Substitutions in a nanobody against a DUF559 protein

The nanobody covers a patch of loops, strand and helix on a DUF559 domain-containing protein from Alphaproteobacteria, where a leucine, a tryptophan and other hydrophobic residues lie among arginines. Every structure and effect on binding here is computed from a model of the interface, not measured.

Target sequence: MRSGQTMAEAALWNLLRGRRLDGLKFRRQTPIGNYIADFVCLWPRLVIEADGGSHQNPEYDARRDAWFEAQGFKVLRFDNETCIHNPAFVRETIRKALR

Starting nanobody: QVQLQESGGGLVQAGGSLRLSCAASGSISSIDVMGWYRQAPGKQRELLASINNDGDTLYADSVKDRFTISRDNAKNTVYLQINSLKPEDTAVYYCNSGVLDDEGTLDIYWGQGTQVTVSS

A model of the two together, with the target as the first chain:
């Protein structure tokens, strides 16, 4: 059964796969340390997460983001509706983060 | 499983240059990207430059006119040439590598750092 979170992840992957966004190589569901990144680019260092708007443990999320940032990653989160319905906003937000 | 050793730091007068080196050892055949970061006291670590296995490079805007990253594959060593140094460049400079292992895990390795101090 396909959830809104799963649809958002599929929409993000469709945008990111195959170096479609400015030649950047993304990998999905990549273990890094004690965490798994939804999408990661190693060069430049960027983590992208589909966020269903459910913040069930905000302290965990803050600790996780701080850990990724300590490893040199920028972390971007997009809610499900944005991932599915506004890929132009996603592309521009990623480009701004890398400038 | 990857060890990184930085060298080439030191004290230099403003306007001077240094060449930093980062030698990689251990399980080096799986390294995908190497890069240079720096951290000044009280500030966040910042990316300066990186280089991938194909030799493509990326630079932070703040340093792209003064810094050059290069790689010697035979020595498994990455260099950062840092020119026209300013007191604001005073920081610890860190080498970093990213490795995708056989299980699909991304491992990140840091060197111990080399101090660069720029006097006015």
């Amino acid at each position: 059964m396909r959830s809104g979170q799963t649809m958002a992840e599929a929409a993000l992957w469709n945008l990111l796969r195959g170096r479609r966004l400015d030649g950047l190589k993304f990998r999905r569901q990549t273990p890094i340390g004690n965490y798994i990144a939804d999408f990661v680019c190693l060069w430049p260092r960027l983590v992208i997460e589909a966020d269903g708007g459910s913040h069930q443990n905000p302290e965990y999320d803050a600790r996780r983001d701080a850990w990724f940032e300590a490893q040199g990653f920028k972390v971007l989160r997009f809610d499900n509706e944005t991932c599915i319905h506004n890929p132009a906003f996603v592309r521009e937000t990623i480009r701004k983060a890398l400038r | 499983q990857v060890q990184l050793q930085e060298s080439g730091g030191g004290l230099v007068q403003a306007g001077g240059s240094l060449r930093l080196s980062c030698a990689a050892s251990g399980s080096i055949s799986s390294i995908d990207v190497m890069g240079w970061y720096r951290q000044a006291p009280g500030k966040q670590r910042e990316l300066l430059a990186s280089i991938n296995n194909d030799g493509d490079t990326l630079y932070a805007d703040s340093v792209k006119d003064r810094f050059t990253i290069s790689r010697d594959n035979a020595k498994n060593t990455v260099y950062l040439q840092i020119n026209s140094l300013k007191p604001e460049d005073t920081a610890v400079y860190y080498c970093n590598s990213g490795v995708l292992d056989d299980e699909g895990t991304l491992d990140i390795y840091w060197g111990q750092g080399t101090q660069v101090t720029v006097s006015s």

Numbering is sequential along each chain, not by an antibody scheme. Initially, CDR1 and CDR2 gather around target L42, W43 and P44. CDR3 stretches from target R27 and P31 to R45 and F73, and the framework meets target Q71 and G72. Each round makes substitutions in the parent, the best nanobody so far, and only improvements carry forward.

Round 1. Q: Do D56L and L58I weaken binding? A: Yes, they are predicted to. In the parent, both CDR2 residues rest against target W43, and L58 also meets target P44. The variant cannot be placed reliably, so the cost of losing the charge cannot be separated from that of changing the branching.

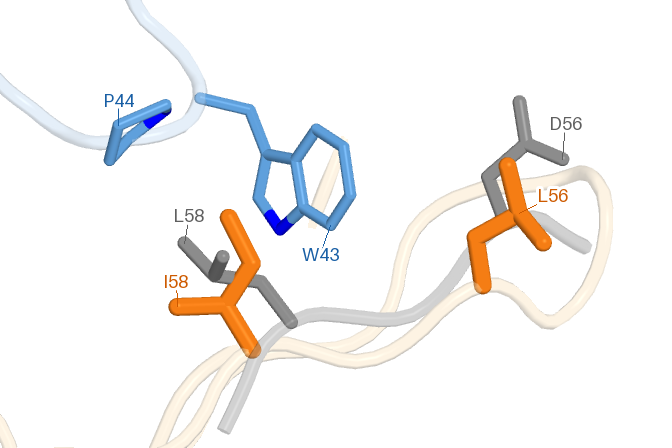
D56L and L58I beside target W43 and P44, with old side chains gray, new ones orange and target residues blue. Here and below, any dashes link polar atoms that lie close in one sampled model; the text goes by what most predictions agree on, which may be fewer bonds.

Round 2. Q: Any binding benefit from I51W and D56I? A: None, they are a large predicted liability. In CDR2, I51 only grazes target W43, while D56 lies against it. A bulky tryptophan might distort the loop, but no dependable structure emerges to show this.

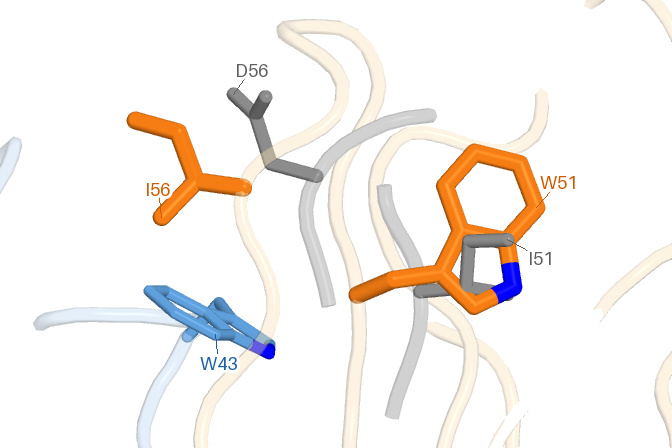
I51W and D56I near target W43.

Round 3. Q: Do L58F, N96W and G98L weaken the interaction between binder and target? A: Yes, the modelled interaction is much weaker. All three add bulk, near target W43, R45 and L42 respectively, and N96W removes the CDR3 amide that hydrogen-bonds to target R45. Crowding is plausible, although the variant's placement is uncertain.

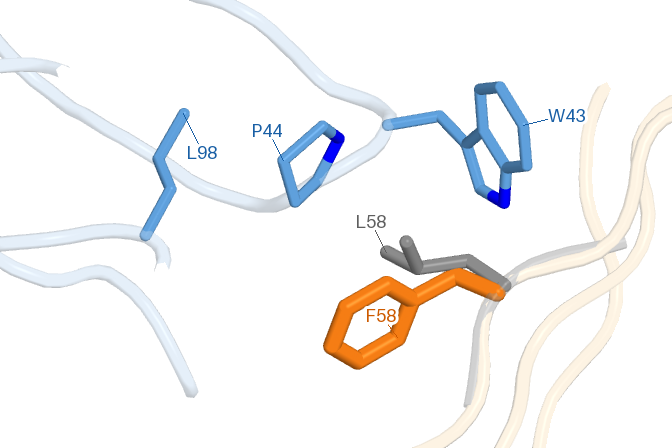
L58F, laid onto the parent's pose, with target W43 and P44.

Round 4. Q: Do D32V and L106Q weaken binding? A: No, predicted binding is about the same, so the parent stays. The nanobody does sit differently. Both original residues touch target L42, whereas V32 meets target F89, E92 and K96, and Q106 lies against target F78 and F89 while hydrogen-bonding to the R77 backbone. This says little about their fit at the original site.

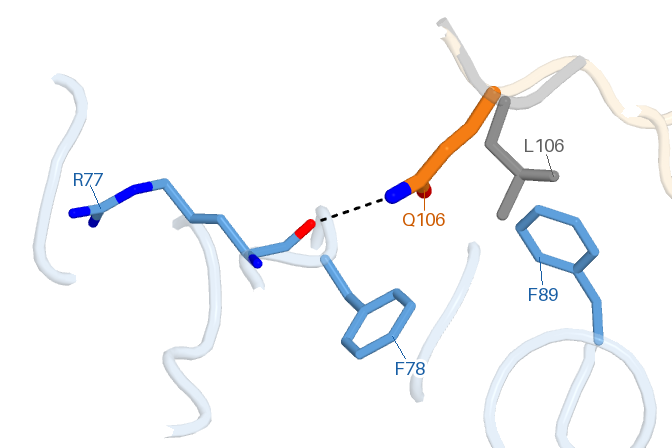
L106Q with target R77, F78 and F89, the parent laid onto the new pose.

Round 5. Q: Does binding gain anything from G104F and L106P? A: No, a heavy loss is predicted. In CDR3, G104 skims target T30 and P31, while L106 covers target I32 and L42 and forms a backbone hydrogen bond with P31. Proline lacks a backbone NH and could break that bond, though the variant has no trustworthy pose.

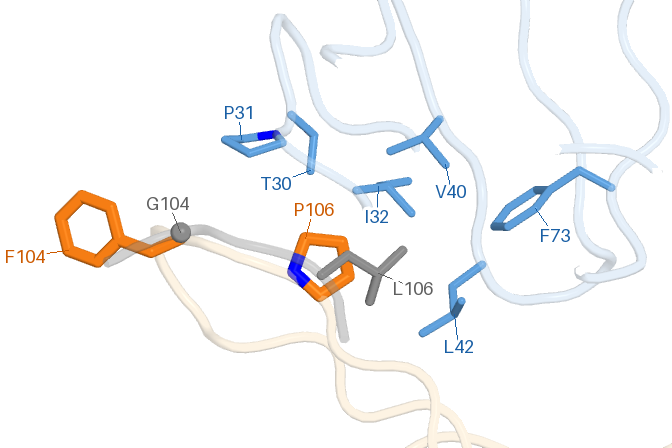
G104F and L106P with target T30, P31, I32 and L42.

Round 6. Q: Do D56H and I108Y weaken the interaction with the target? A: Yes, severely, by prediction. Binder D56 adjoins target W43, and I108 in CDR3 fits against target R45 and F73. Rings may suit these spaces poorly, but without a reliable complex neither substitution can be singled out.

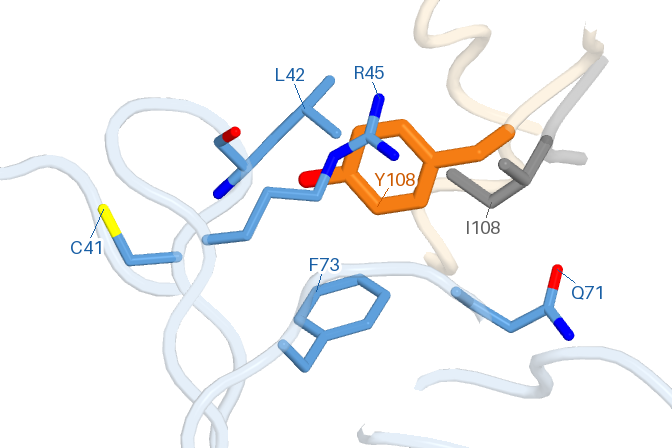
I108Y, superimposed on the parent's pose, with target R45, Q71 and F73.

Round 7. Q: Do D32N, N96D and G104F weaken binding? A: No, computed binding looks unaffected, and the parent stays. Binder D96 turns a hydrogen bond with target R45 into a salt bridge, but N32 loosens contact with target L42, and F104 only brushes target R27, T30 and P31. The effects may cancel, or each may be small.

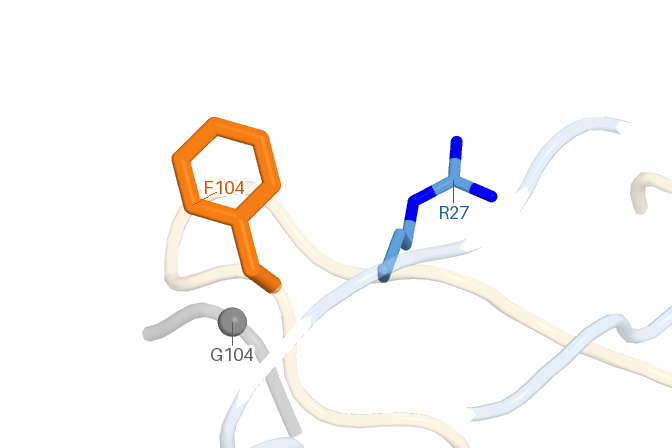
G104F near target R27.

Round 8. Q: Any binding benefit from D32W, L58F and L106F? A: None, the predicted penalty is large. Binder D32 and L106 both touch target L42, and L58 touches target W43 and P44. Aromatic replacements may overfill this region, though the variant cannot be positioned with confidence.

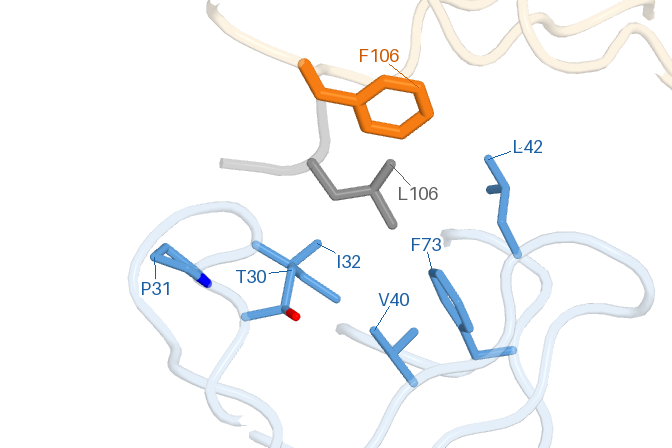
L106F, laid onto the parent's pose, with target P31, I32, L42 and F73.

Round 9. Q: Do V33F and D107N weaken the interaction between binder and target? A: No, the predicted interaction tightens greatly, and this variant becomes the parent. In CDR1, F33 keeps valine's contacts with target L42 and W43 and also reaches R45. Binder L100 and I108 gain contact with target L42 and Q71 respectively, while S50 trades its hydrogen bond to target W43 for packing. Fuller coverage is a plausible cause. Binder residue 107 has no persistent target contact in either form, but removing its charge may also matter.

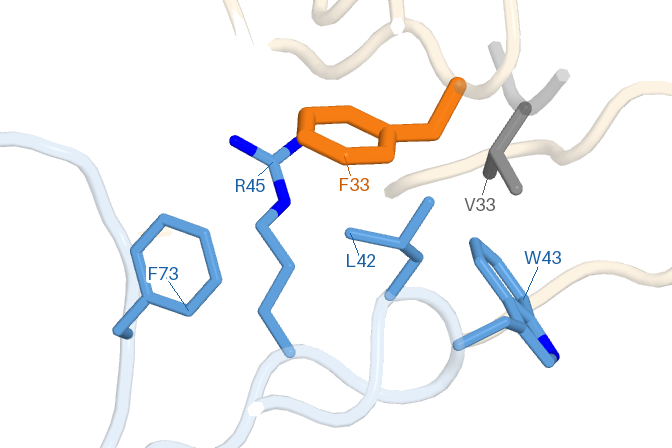
V33F with target L42, W43, R45 and F73.

Round 10. Q: Is there any benefit from F33V, G98L and L106A? A: Yes, a predicted benefit, and all three carry forward. Restored V33 touches only target W43, but L98 in CDR3 now covers target L42 and R45, apparently taking over from the phenylalanine where glycine offers no side chain. The smaller A106 gives up target F73 yet retains I32, L42 and the backbone bond to P31. Binder S50 regains its hydrogen bond to target W43.

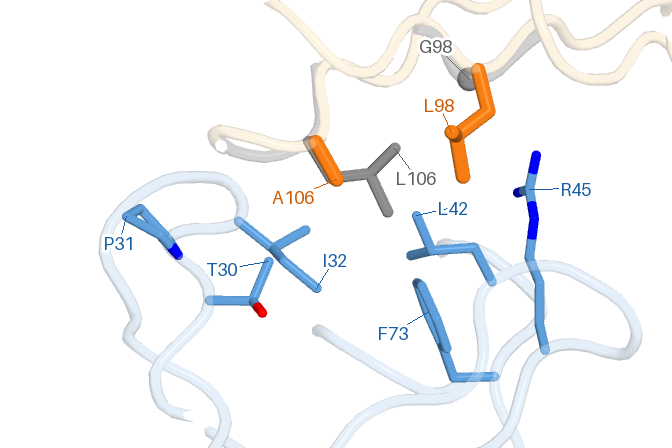
G98L and L106A with target P31, I32, L42 and R45.

Round 11. Q: Do S97F and T105R weaken binding? A: No, they strengthen predicted binding, giving a new parent. In CDR3, R105 keeps threonine's contact with target P31 and adds a hydrogen bond to the target G33 backbone, plausibly through its greater reach. The binder's own framework R45 also bonds to the target A70 backbone. Binder F97 loses serine's faint contact with target R45, so any contribution from it is probably indirect.

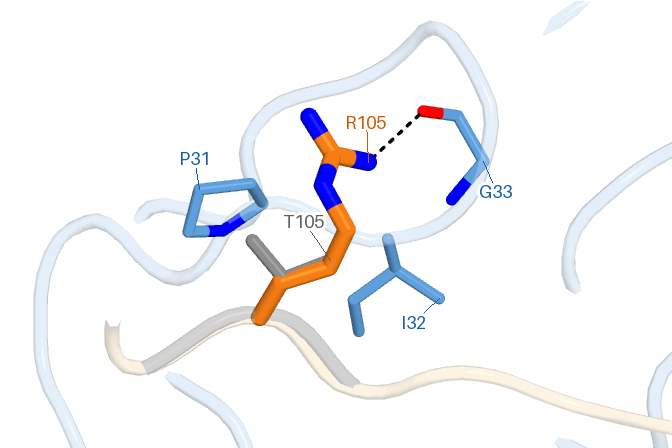
T105R with target P31, I32 and G33.

Round 12. Q: Do I51V, T57R and L98F weaken the interaction with the target? A: Yes, the computed interaction weakens sharply. The two CDR2 positions only graze target W43, before and after. Binder F98 keeps target L42 and R45 and adds F73, so the contacts do not explain the loss.

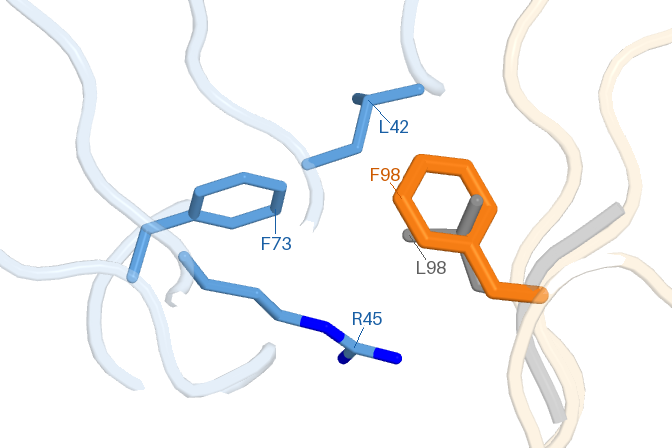
L98F with target L42, R45 and F73.

Round 13. Q: Do V33I and L98T weaken binding? A: Yes, they are expected to. Binder T98 hydrogen-bonds to target R45 but gives up leucine's packing there and on L42, and the framework bond to target A70 disappears. Although I33 adds contact with target L42, it apparently cannot replace the lost hydrophobic cover.

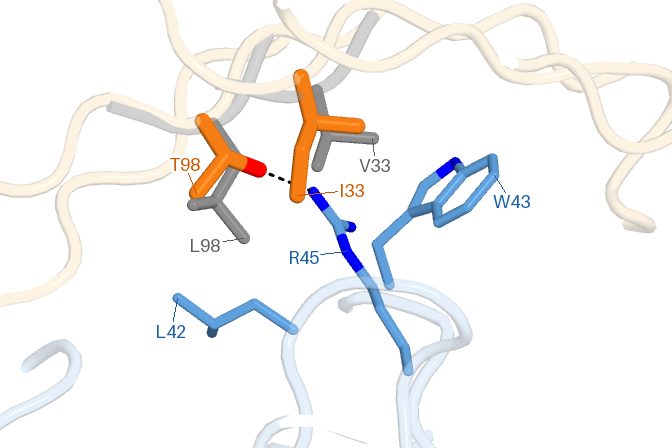
V33I and L98T with target L42, W43 and R45.

Round 14. Q: Any binding benefit from S50Y, G104D and A106G? A: None, together they are a major predicted liability. Binder Y50 replaces serine's hydrogen bond to target W43 with packing on W43 and R45 and a bond to R45. Binder D104 gains a salt bridge to target R27, which L100 no longer touches. G106 adds a backbone bond to target G33 but stops covering I32 and L42. The new polar contacts seem not to repay these losses, which include the bond to target A70.

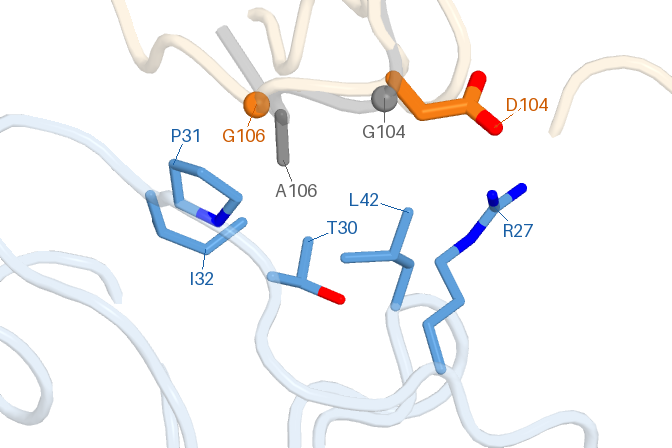
G104D and A106G with target R27, P31, I32 and L42.

Round 15. Q: Do N96D and A106R weaken the interaction between binder and target? A: Yes, the modelled interaction is far weaker. Binder D96 forms the salt bridge to target R45 seen without net harm in round 7, so suspicion falls on R106. It still covers target I32 and L42, but brings positive charge close to target R27 and shifts its backbone bond from P31 to G33. Binder L100 also leaves target R27, and the bond to target A70 is lost.

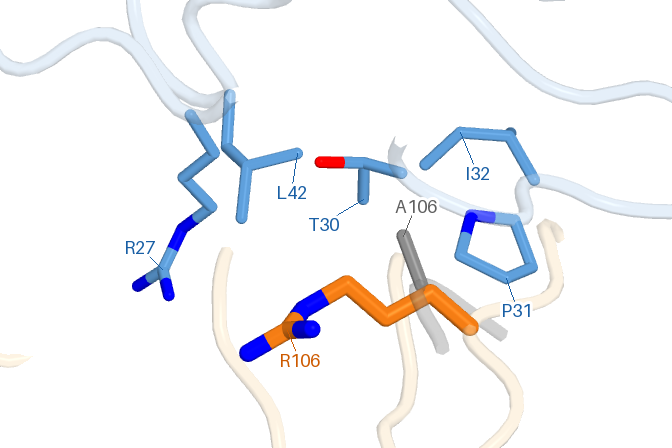
A106R with target R27, P31, I32 and L42.

Round 16. Q: Do S50M and R105W weaken binding? A: Yes, predicted binding falls steeply. Binder M50 lies against target W43 and R45, and W105 against target P31, but the hydrogen bonds to target W43 and G33 are gone. Binder D56 also loses contact with target W43. Bulk appears a poor exchange for those bonds, though the two effects are not separated.

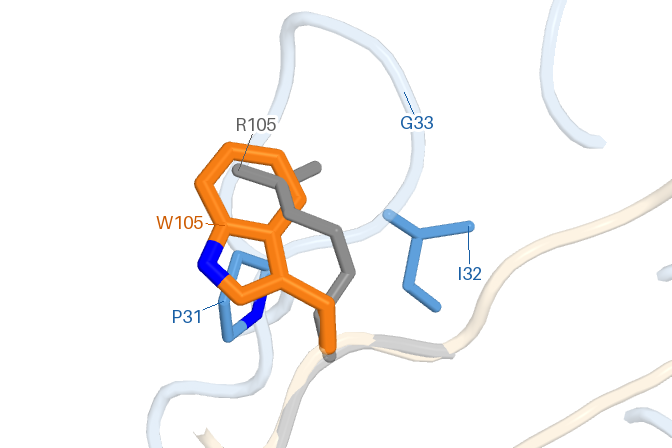
R105W with target P31, I32 and G33.

The best design comes from round 11. It carries S97F, G98L, T105R, L106A and D107N, and its confidently modelled interface is predicted to be far better than the starting one.

Final nanobody: QVQLQESGGGLVQAGGSLRLSCAASGSISSIDVMGWYRQAPGKQRELLASINNDGDTLYADSVKDRFTISRDNAKNTVYLQINSLKPEDTAVYYCNFLVLDDEGRANIYWGQGTQVTVSS

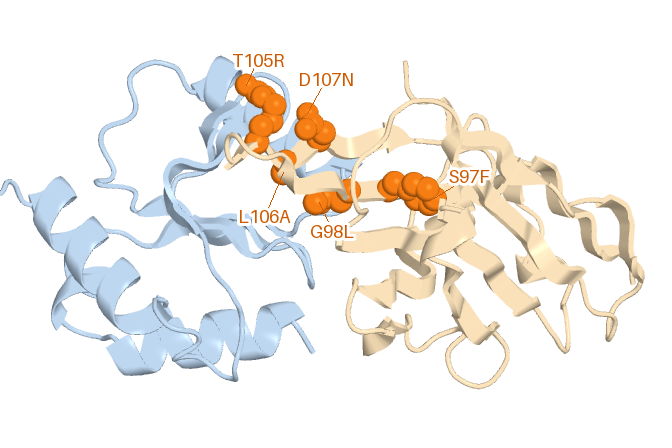
The final complex, with the target pale blue, the binder pale orange and side chains that differ from the start as orange spheres.

The predictions favor hydrophobic cover over target L42 and R45, supplied by leucine at binder position 98 or, in an earlier design, phenylalanine at 33. Along target P31 to G33, they favor arginine at 105 and a compact nonpolar residue at 106 that preserves both packing and the backbone bond. Around target W43, the preferred binder keeps a small hydrogen-bonding S50, with V33, N52, D56 and L58 alongside. Binder Y37 and N96 offer polar partners to target R45, L100 rests on target R27, and I108 and W110 cover target Q71.

The predictions disfavor combinations with bulky residues at binder position 50, replacements for D56 or L58, phenylalanine or threonine at 98, or proline, glycine, phenylalanine or arginine at 106. Because substitutions come in groups, these single-position preferences remain inferences, and an added contact or salt bridge does not by itself promise better predicted binding.